The target was indole-3-pyruvate decarboxylase from Bacilli, possibly just one domain of the enzyme. Its site was a β-strand flanked by helices and loops, and the binder was an 80-residue miniprotein.

Target sequence: MHHSLGEGNFDDYRKMYEPITTTQAYITEDNAQLEIPRVINAALTESRPVHIHLPIDVAAKEIEVKEDYHYKMSKPADVSQYIDMVQAKLNSAERPVIITGHEINSFGLHELLEQFVNQTGIPVAQLSLGKGAFNEESPYYMGIYDGSIAEERIKYYVDHSDAILNIGAKLTDSATAGFSYQFDIDDVIMLNHRNFKMNETRDDNVAFTRFINRFTAHRFSLQWRLSYVQKACAK

Starting binder: GPVIPRTIPAGDGLDLKVEPDPIDPRRILVTAILDGDRMLATISAPPTEAGLTLARKILRLIADAAIAKDDEEDRARRRS

Predicted structure:
């Protein structure tokens, strides 16, 4: 039985634990210094546990776990203030839009995204790399946005939106046909897996799940406006 | 010998549950439980003294960080 190589079972571990953990780590001699602090921070910032795999060869070696490592507790971001900022922007918008992408698939955030969209009524444009991120039968789904090569109705609505909420997308060269979008990227509200950016505010300690769970529980006053979708589909 | 599930008290409210790994029974799964009901982490490791020792070190670090976070949150509530 060969099996230090049967350590290829790590993909099986990853699949088994993915739905019940915040994050996972496969430890090596080379990555322990970075991965152990990362998973410690993840265990403290989410409500779900972490999973760690120690291969036989790592466990047999005297891998230094720095005994003087003291997790310096970063205060959790005050997401209430960011929720207020986002709510104010969305409440003043006449043509809001959500751009979504691959992080929804990567981190299993589909149900949270759908709950948020159903609560707010904001139309969703999906990057092609994020196919599957949002229910395409939803009345709020407007289609694929890929910059200048998007269908004209989708391109026009997104490029002229007065509030763009980027949820789990990366607006890269390839995703947007060479950065061919006509909106100001600095005005986009960014809510990616681990960071929030709006205007001059940036916080790299905002977990998407925590933001959305608090937003959903918060008394959000934006009225449900199916008319956003009608505007998105006009022309 | 065969791995018999057991719980090892590790101090400051931390318990370590050791059992055969359900994915690979030739390994152990070590679970950190704080204050009786809060699962912090699991580690899959070889069933060796070195594997258990490394797993315990990592889980102690995670538990200590969780305790420190709880203490800071309690202090913040008392100040407000």
């Amino acid at each position: 039985m060969h099996h230090s190589l049967g350590e290829g079972n790590f993909d099986d571990y990853r699949k088994m634990y993915e739905p019940i953990t915040t994050t996972q780590a496969y430890i090596t001699e080379d990555n322990a210094q970075l991965e152990i602090p990362r998973v410690i921070n993840a265990a403290l910032t989410e409500s779900r546990p972490v999973h760690i795999h120690l291969p036989i060869d790592v466990a047999a070696k005297e891998i230094e776990v720095k005994e003087d490592y003291h997790y310096k507790m970063s205060k959790p971001a005050d997401v209430s203030q960011y929720i207020d900022m986002v709510q104010a922007k969305l409440n003043s918008a006449e043509r809001p839009v959500i751009i979504t992408g691959h992080e929804i698939n990567s981190f299993g955030l589909h149900e949270l995204l759908e709950q948020f969209v159903n609560q707010t009524g904001i139309p969703v444009a999906q990057l092609s790399l994020g196919k599957g991120a949002f229910n395409e039968e939803s009345p709020y789904y407007m289609g694929i946005y890929d910059g200048s090569i998007a269908e004209e109705r989708i391109k026009y609505y997104v490029d002229h939106s007065d509030a763009i909420l980027n949820i789990g997308a990366k607006l890269t060269d390839s995703a947007t046909a060479g950065f061919s979008y006509q909106f100001d990227i600095d005005d986009v509200i960014m809510l990616n897996h681990r960071n929030f950016k709006m205007n001059e505010t940036r916080d790299d300690n905002v977990a998407f799940t925590r933001f959305i769970n608090r937003f959903t529980a918060h008394r959000f006053s934006l009225q449900w406006r199916l008319s956003y979708v009608q505007k998105a589909c006009a022309k | 010998g065969p791995v018999i599930p057991r719980t090892i008290p590790a101090g400051d409210g931390l318990d370590l549950k050791v059992e055969p790994d359900p994915i690979d029974p030739r390994r152990i799964l070590v679970t950190a439980i704080l204050d009786g009901d809060r699962m912090l982490a699991t580690i899959s490791a070889p069933p060796t003294e070195a594997g258990l020792t490394l797993a315990r070190k990592i889980l102690r670090l995670i538990a200590d960080a969780a305790i420190a976070k709880d203490d800071e949150e309690d202090r913040a509530r008392r100040r407000s």

In the starting model, the binder's fourth strand paired with the target strand, backbone to backbone, at target Val50, Ile52 and Leu54. A binder loop reached target Tyr13, while the binder helix covered a hydrophobic surface including target Ile36, Ile40 and Leu44. All structures and outcomes here were computed, and none was confirmed by experiment. Each design was compared with the best one up to that point, its parent sequence.

## Design 1: A41R and A50I

As a variant of the parent sequence, A41R with A50I was predicted to be a far weaker binder. Binder Ala41, on the pairing strand, had only grazed target Pro49 and Val50, and binder Ala50, in the helix, had grazed target Ala59. The variant could not be placed reliably, so this design alone did not show which swap was responsible.

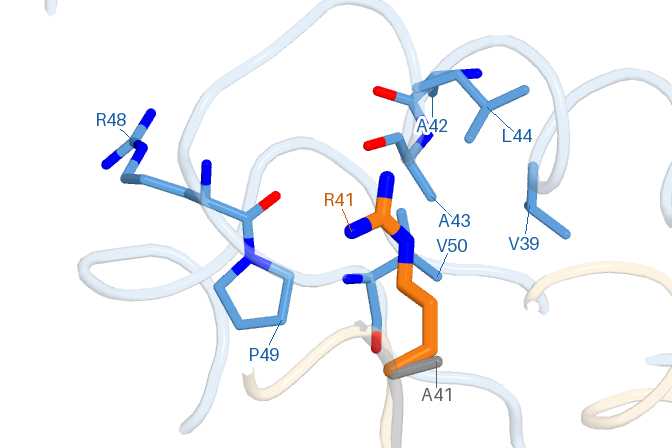
A41R laid onto the parent's pose, with the old side chain gray, the new one orange, and target residues including Pro49 and Val50 blue. Each close-up shows one of several predicted models, with close polar atoms joined by dashes; the text follows the consensus of the predictions, so the two can differ.

## Design 2: A68S

A68S, compared with the parent sequence, was predicted to preserve affinity. Neither alanine nor serine made a lasting target contact from this helix position, so the added hydroxyl presumably had little to act on. The swap was not kept.

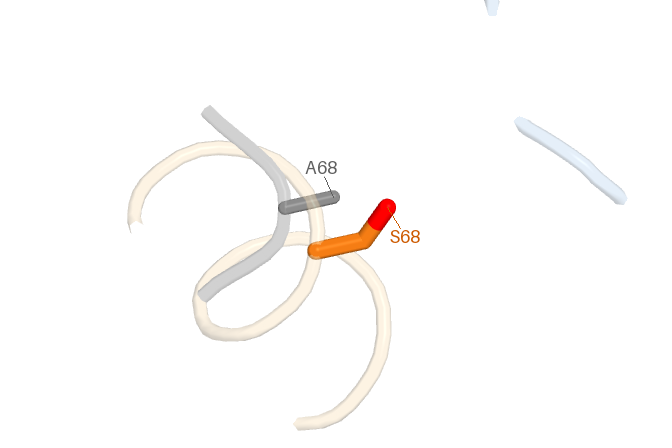
A68S, with no target residue near enough to draw.

## Design 3: I43V and S44E

Of the parent sequence and the I43V, S44E variant, the better predicted binder was the parent. On the pairing strand, Ile43 had rested against target Ile52 and Leu54, and Ser44 had hydrogen-bonded to target Tyr13. No trustworthy arrangement emerged for the variant. Valine offers less hydrophobic surface and glutamate may have crowded the tyrosine, but their effects could not be separated.

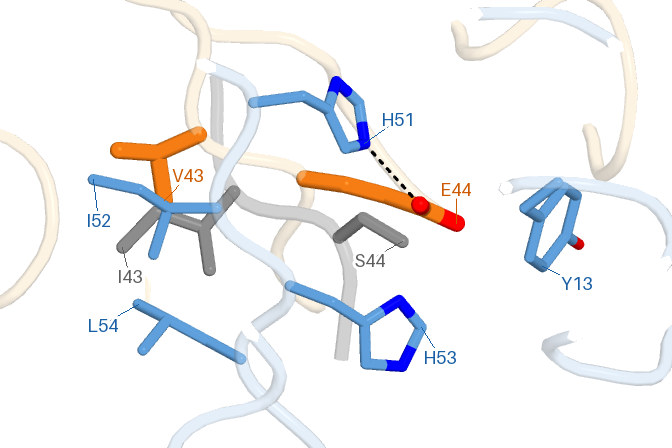
I43V and S44E beside target Tyr13, Ile52, His53 and Leu54.

## Design 4: I43A and P46R

With I43A and P46R, the design was modelled as a weaker binder than the parent sequence. Binder Ala43 scarcely reached target Ile52 and Leu54. In the following loop, Pro46 had touched target Ile56 and Ala59, whereas arginine kept only Ile56. The binder shifted, gaining contacts along its helix but losing the hydrogen bond from its Arg27 to target His53. Poorer nonpolar packing at either swapped position could explain the decline.

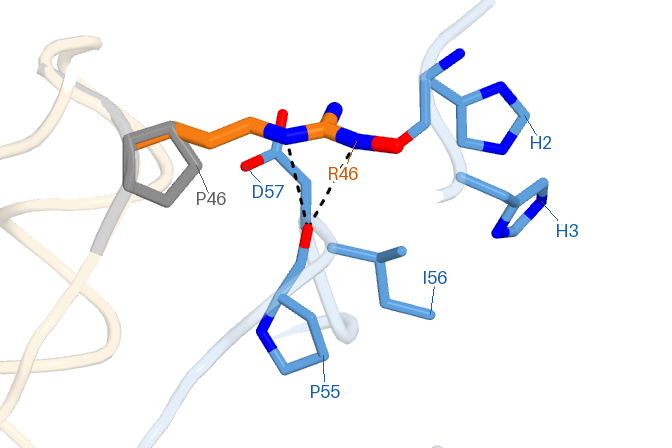
P46R near target His2, Pro55 and Ile56, with the old binder laid onto the new pose.

## Design 5: S44G

S44G was predicted to reduce affinity relative to the parent sequence. Glycine maintained the backbone pairing with target Ile52 and Leu54 but gave up serine's hydrogen bond and packing with target Tyr13. Nearby, binder Thr42 still touched target His51 but no longer hydrogen-bonded to it. This suggested that the serine side chain contributed something beyond strand pairing, though glycine's flexibility may also have mattered.

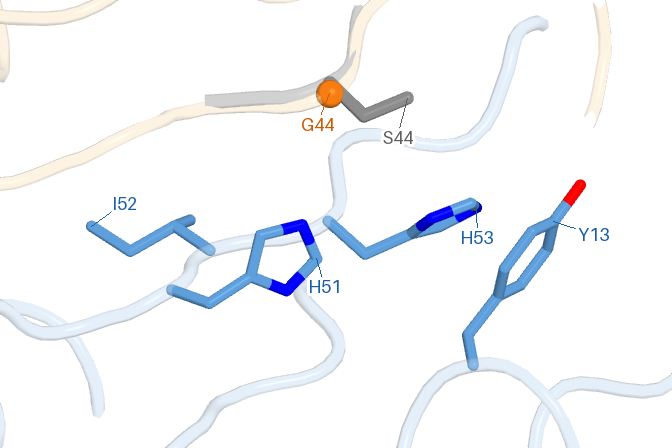
S44G with target Tyr13, His51, Ile52 and His53.

## Design 6: A41R

Between the parent sequence and the A41R variant, the parent was by far the better predicted binder. Again no reliable complex formed, so this swap was damaging even without A50I. Alanine's light contact with target Pro49 and Val50 probably reflected a tight space, where a long, charged side chain would obstruct strand pairing.

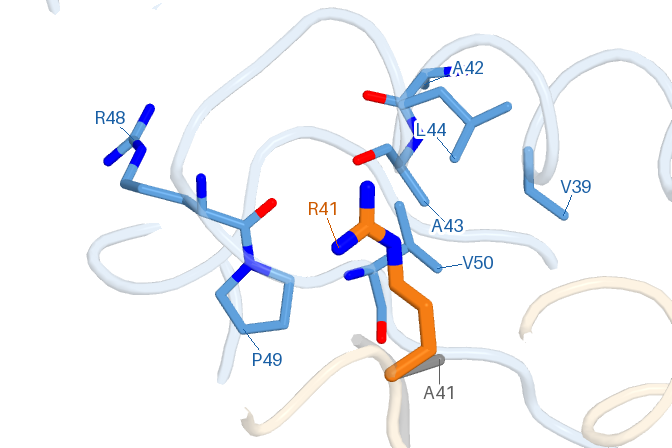
A41R laid onto the parent's pose, among target Ala43, Arg48, Pro49 and Val50.

## Design 7: R27W

The R27W variant was computed to bind more weakly than the parent sequence. From a binder loop, Arg27 had formed a salt bridge with target Glu7 and hydrogen bonds to target His53 and the target Leu54 backbone. Tryptophan instead lay against target His2, Pro55 and Ile56. The ring's packing apparently did not repay the loss of those polar interactions.

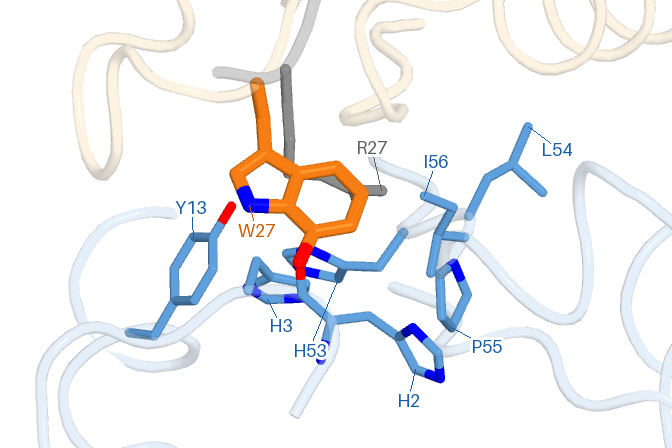
R27W among target His2, His53, Leu54, Pro55 and Ile56.

## Design 8: I23D and T42S

Together, I23D and T42S were expected to lower affinity from that of the parent sequence. Binder Ile23, in a loop, had nestled against target Tyr13, Met16 and Tyr17. Aspartate found a salt bridge with target Arg14 but also sat near the negative charge of target Glu18. The binder moved, and its Asp21 lost hold of target Tyr13. On the strand, Ser42 retained threonine's hydrogen bonds, making the lost hydrophobic contact the likelier cause, although neither swap was tested alone.

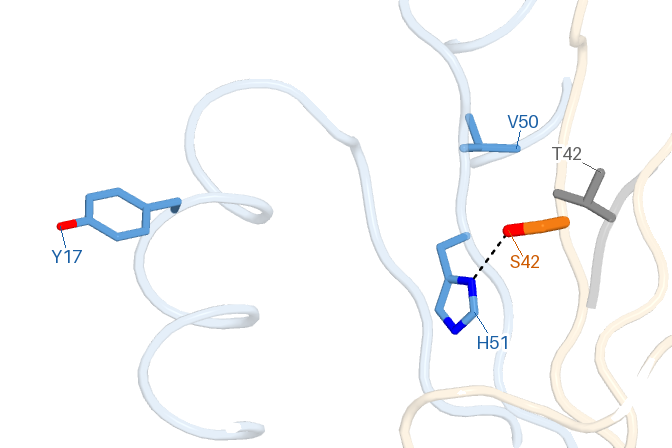
T42S with target Tyr17, Val50 and His51.

## Design 9: A50S

Of the parent sequence and the A50S variant, neither was predicted to bind better. Where alanine had just brushed target Ala59, serine hydrogen-bonded to that residue's backbone, and the pose shifted. The new bond may merely have replaced one to water. The parent was retained.

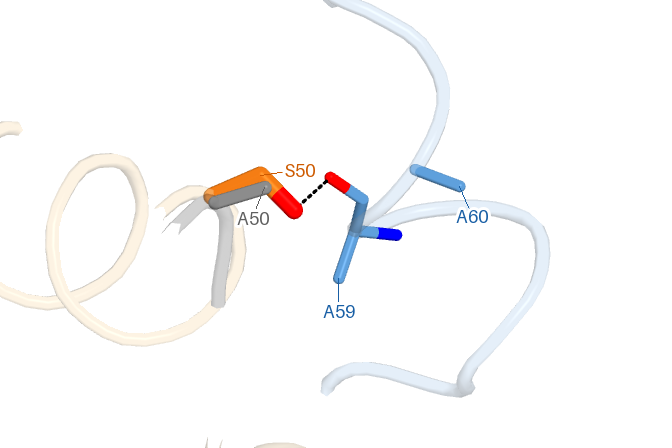
A50S beside target Ala59 and Ala60, with the old binder laid onto the new pose.

## Design 10: A68V

As a variant of the parent sequence, A68V was modelled as an equally effective binder. Valine, like alanine and serine, found no consistent partner on the target, suggesting that this helix position lay outside the interface. Alanine stayed.

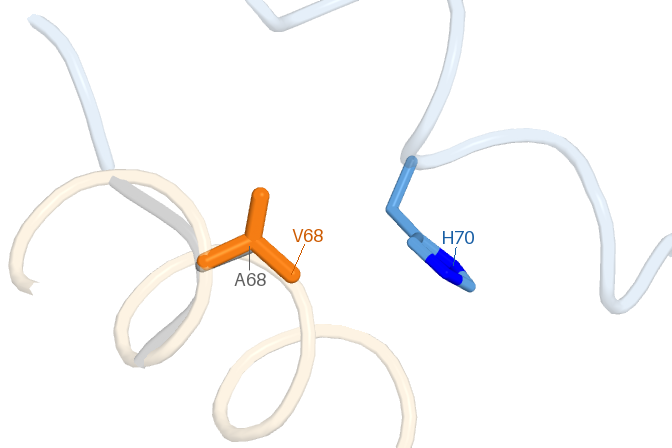
A68V near target His70, with the old binder laid onto the new pose.

## Design 11: L61V and K69L

L61V with K69L, compared with the parent sequence, was predicted to enhance affinity. Both lay in the binder helix: position 61 moved from target Val65 to Glu67, and position 69 from target Leu44 to Pro76 and Arg210. In the shifted pose, binder Leu54 reached target Ile63, binder Ile58 traded target Ile36 for Val65, and binder Asp70 formed a salt bridge with target Arg214. The gain may have come from reseating the helix, and neither swap could be credited alone. Both were carried forward.

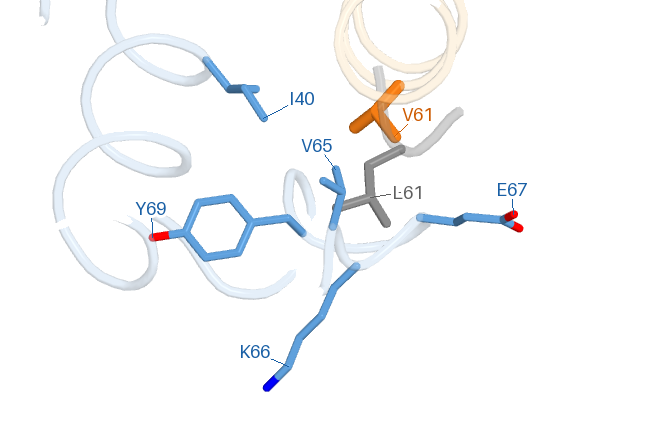
L61V with target Ile40, Val65 and Glu67.

## Design 12: L54Y and L69K

Between the new parent sequence and its L54Y, L69K variant, the stronger predicted binder was the parent. In the helix, binder Tyr54 kept leucine's contacts with target Leu54 and Ile63, added target Glu62 and Val65, and hydrogen-bonded to the Ile63 backbone. The restored Lys69 bonded to the backbone of target Leu44 but brought its positive charge near target Arg210. Meanwhile, binder Ile58 lost target Val65, and binder Asp70 lost its salt bridge. Either swap might have been costly.

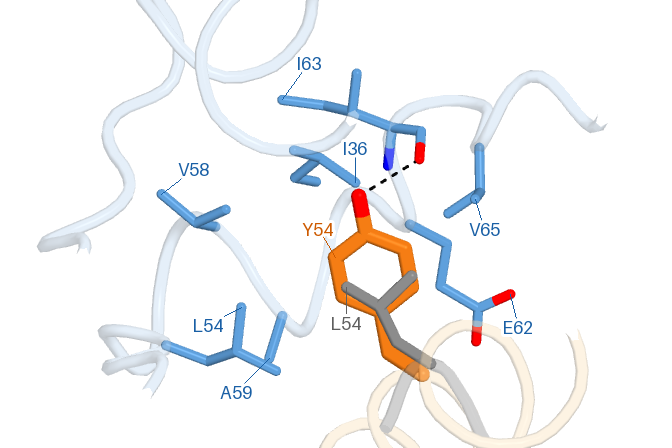
L54Y among target Leu54, Glu62, Ile63 and Val65.

## Design 13: L54Y

On its own, L54Y gave a weaker predicted binder than the parent sequence. Tyrosine again touched target Glu62 and bonded to the target Ile63 backbone, and binder Ile58 again lost target Val65. The larger ring seemed to gain its contacts at the expense of a neighbour's hydrophobic packing. Leucine was kept.

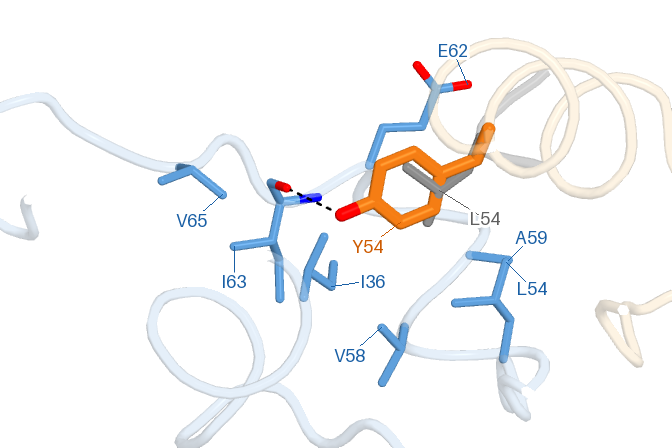
L54Y alone, with target Leu54, Glu62, Ile63 and Val65.

## Design 14: R77Y

R77Y was predicted to leave the parent sequence's affinity about unchanged. Near the end of the binder helix, Arg77 had touched target Ser80, formed a salt bridge with target Asp84 and hydrogen-bonded to target His218. Tyrosine simply leaned on His218. Those peripheral polar contacts were perhaps worth little, or ring packing made up for them. The swap was not adopted.

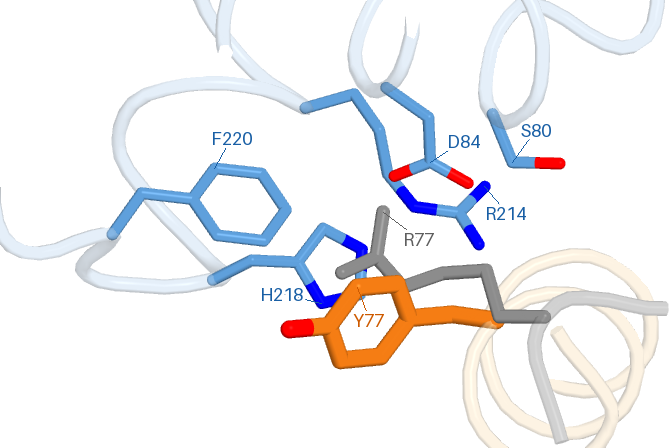
R77Y near target Ser80, Asp84 and His218.

## Design 15: I62M

Of the parent sequence and the I62M variant, the better predicted binder was the variant. From the binder helix, isoleucine had contacted target Ile40, while methionine reached target Ala43 as well. Binder Ile58 regained target Ile36, binder Val61 met target Val65, and the backbone of binder Thr42 hydrogen-bonded to target His51. The longer, unbranched side chain probably fitted this hydrophobic surface more closely, and it was kept.

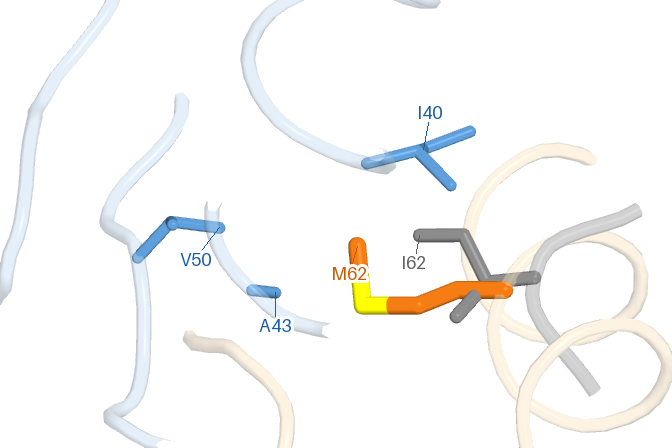
I62M with target Ile40, Ala43 and Val50.

## What the predictions favored

The best design overall carried L61V, I62M and K69L. It was predicted to bind far better than the starting sequence, with a confidently modelled interface.

Final binder: GPVIPRTIPAGDGLDLKVEPDPIDPRRILVTAILDGDRMLATISAPPTEAGLTLARKILRVMADAAIALDDEEDRARRRS

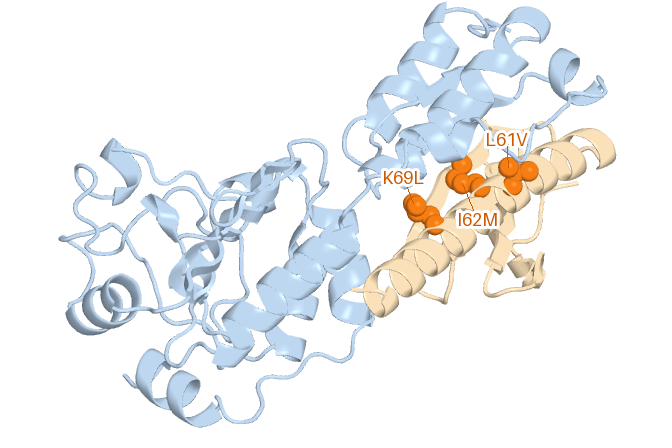
The final complex, with the target pale blue, the binder pale orange, and the L61V, I62M and K69L side chains as orange spheres.

The predictions favored a binder strand paired with target Val50 through Leu54, with a small residue at binder position 41, serine at 44 to engage target Tyr13, and probably a full-sized hydrophobic residue at 43. In the binder loops, they preferred arginine at 27 for hydrogen bonding and, less certainly, nonpolar side chains at 23 and 46.

Along the binder helix, they favored aliphatic side chains at 54 and 58, methionine at 62 against target Ile40 and Ala43, and Val61 together with Leu69. Binder positions 50, 68 and 77 tolerated the swaps tried. The changes to avoid were arginine at 41, glycine at 44, tryptophan at 27 and tyrosine at 54, where new contacts came at the cost of existing ones or the fit was simply lost.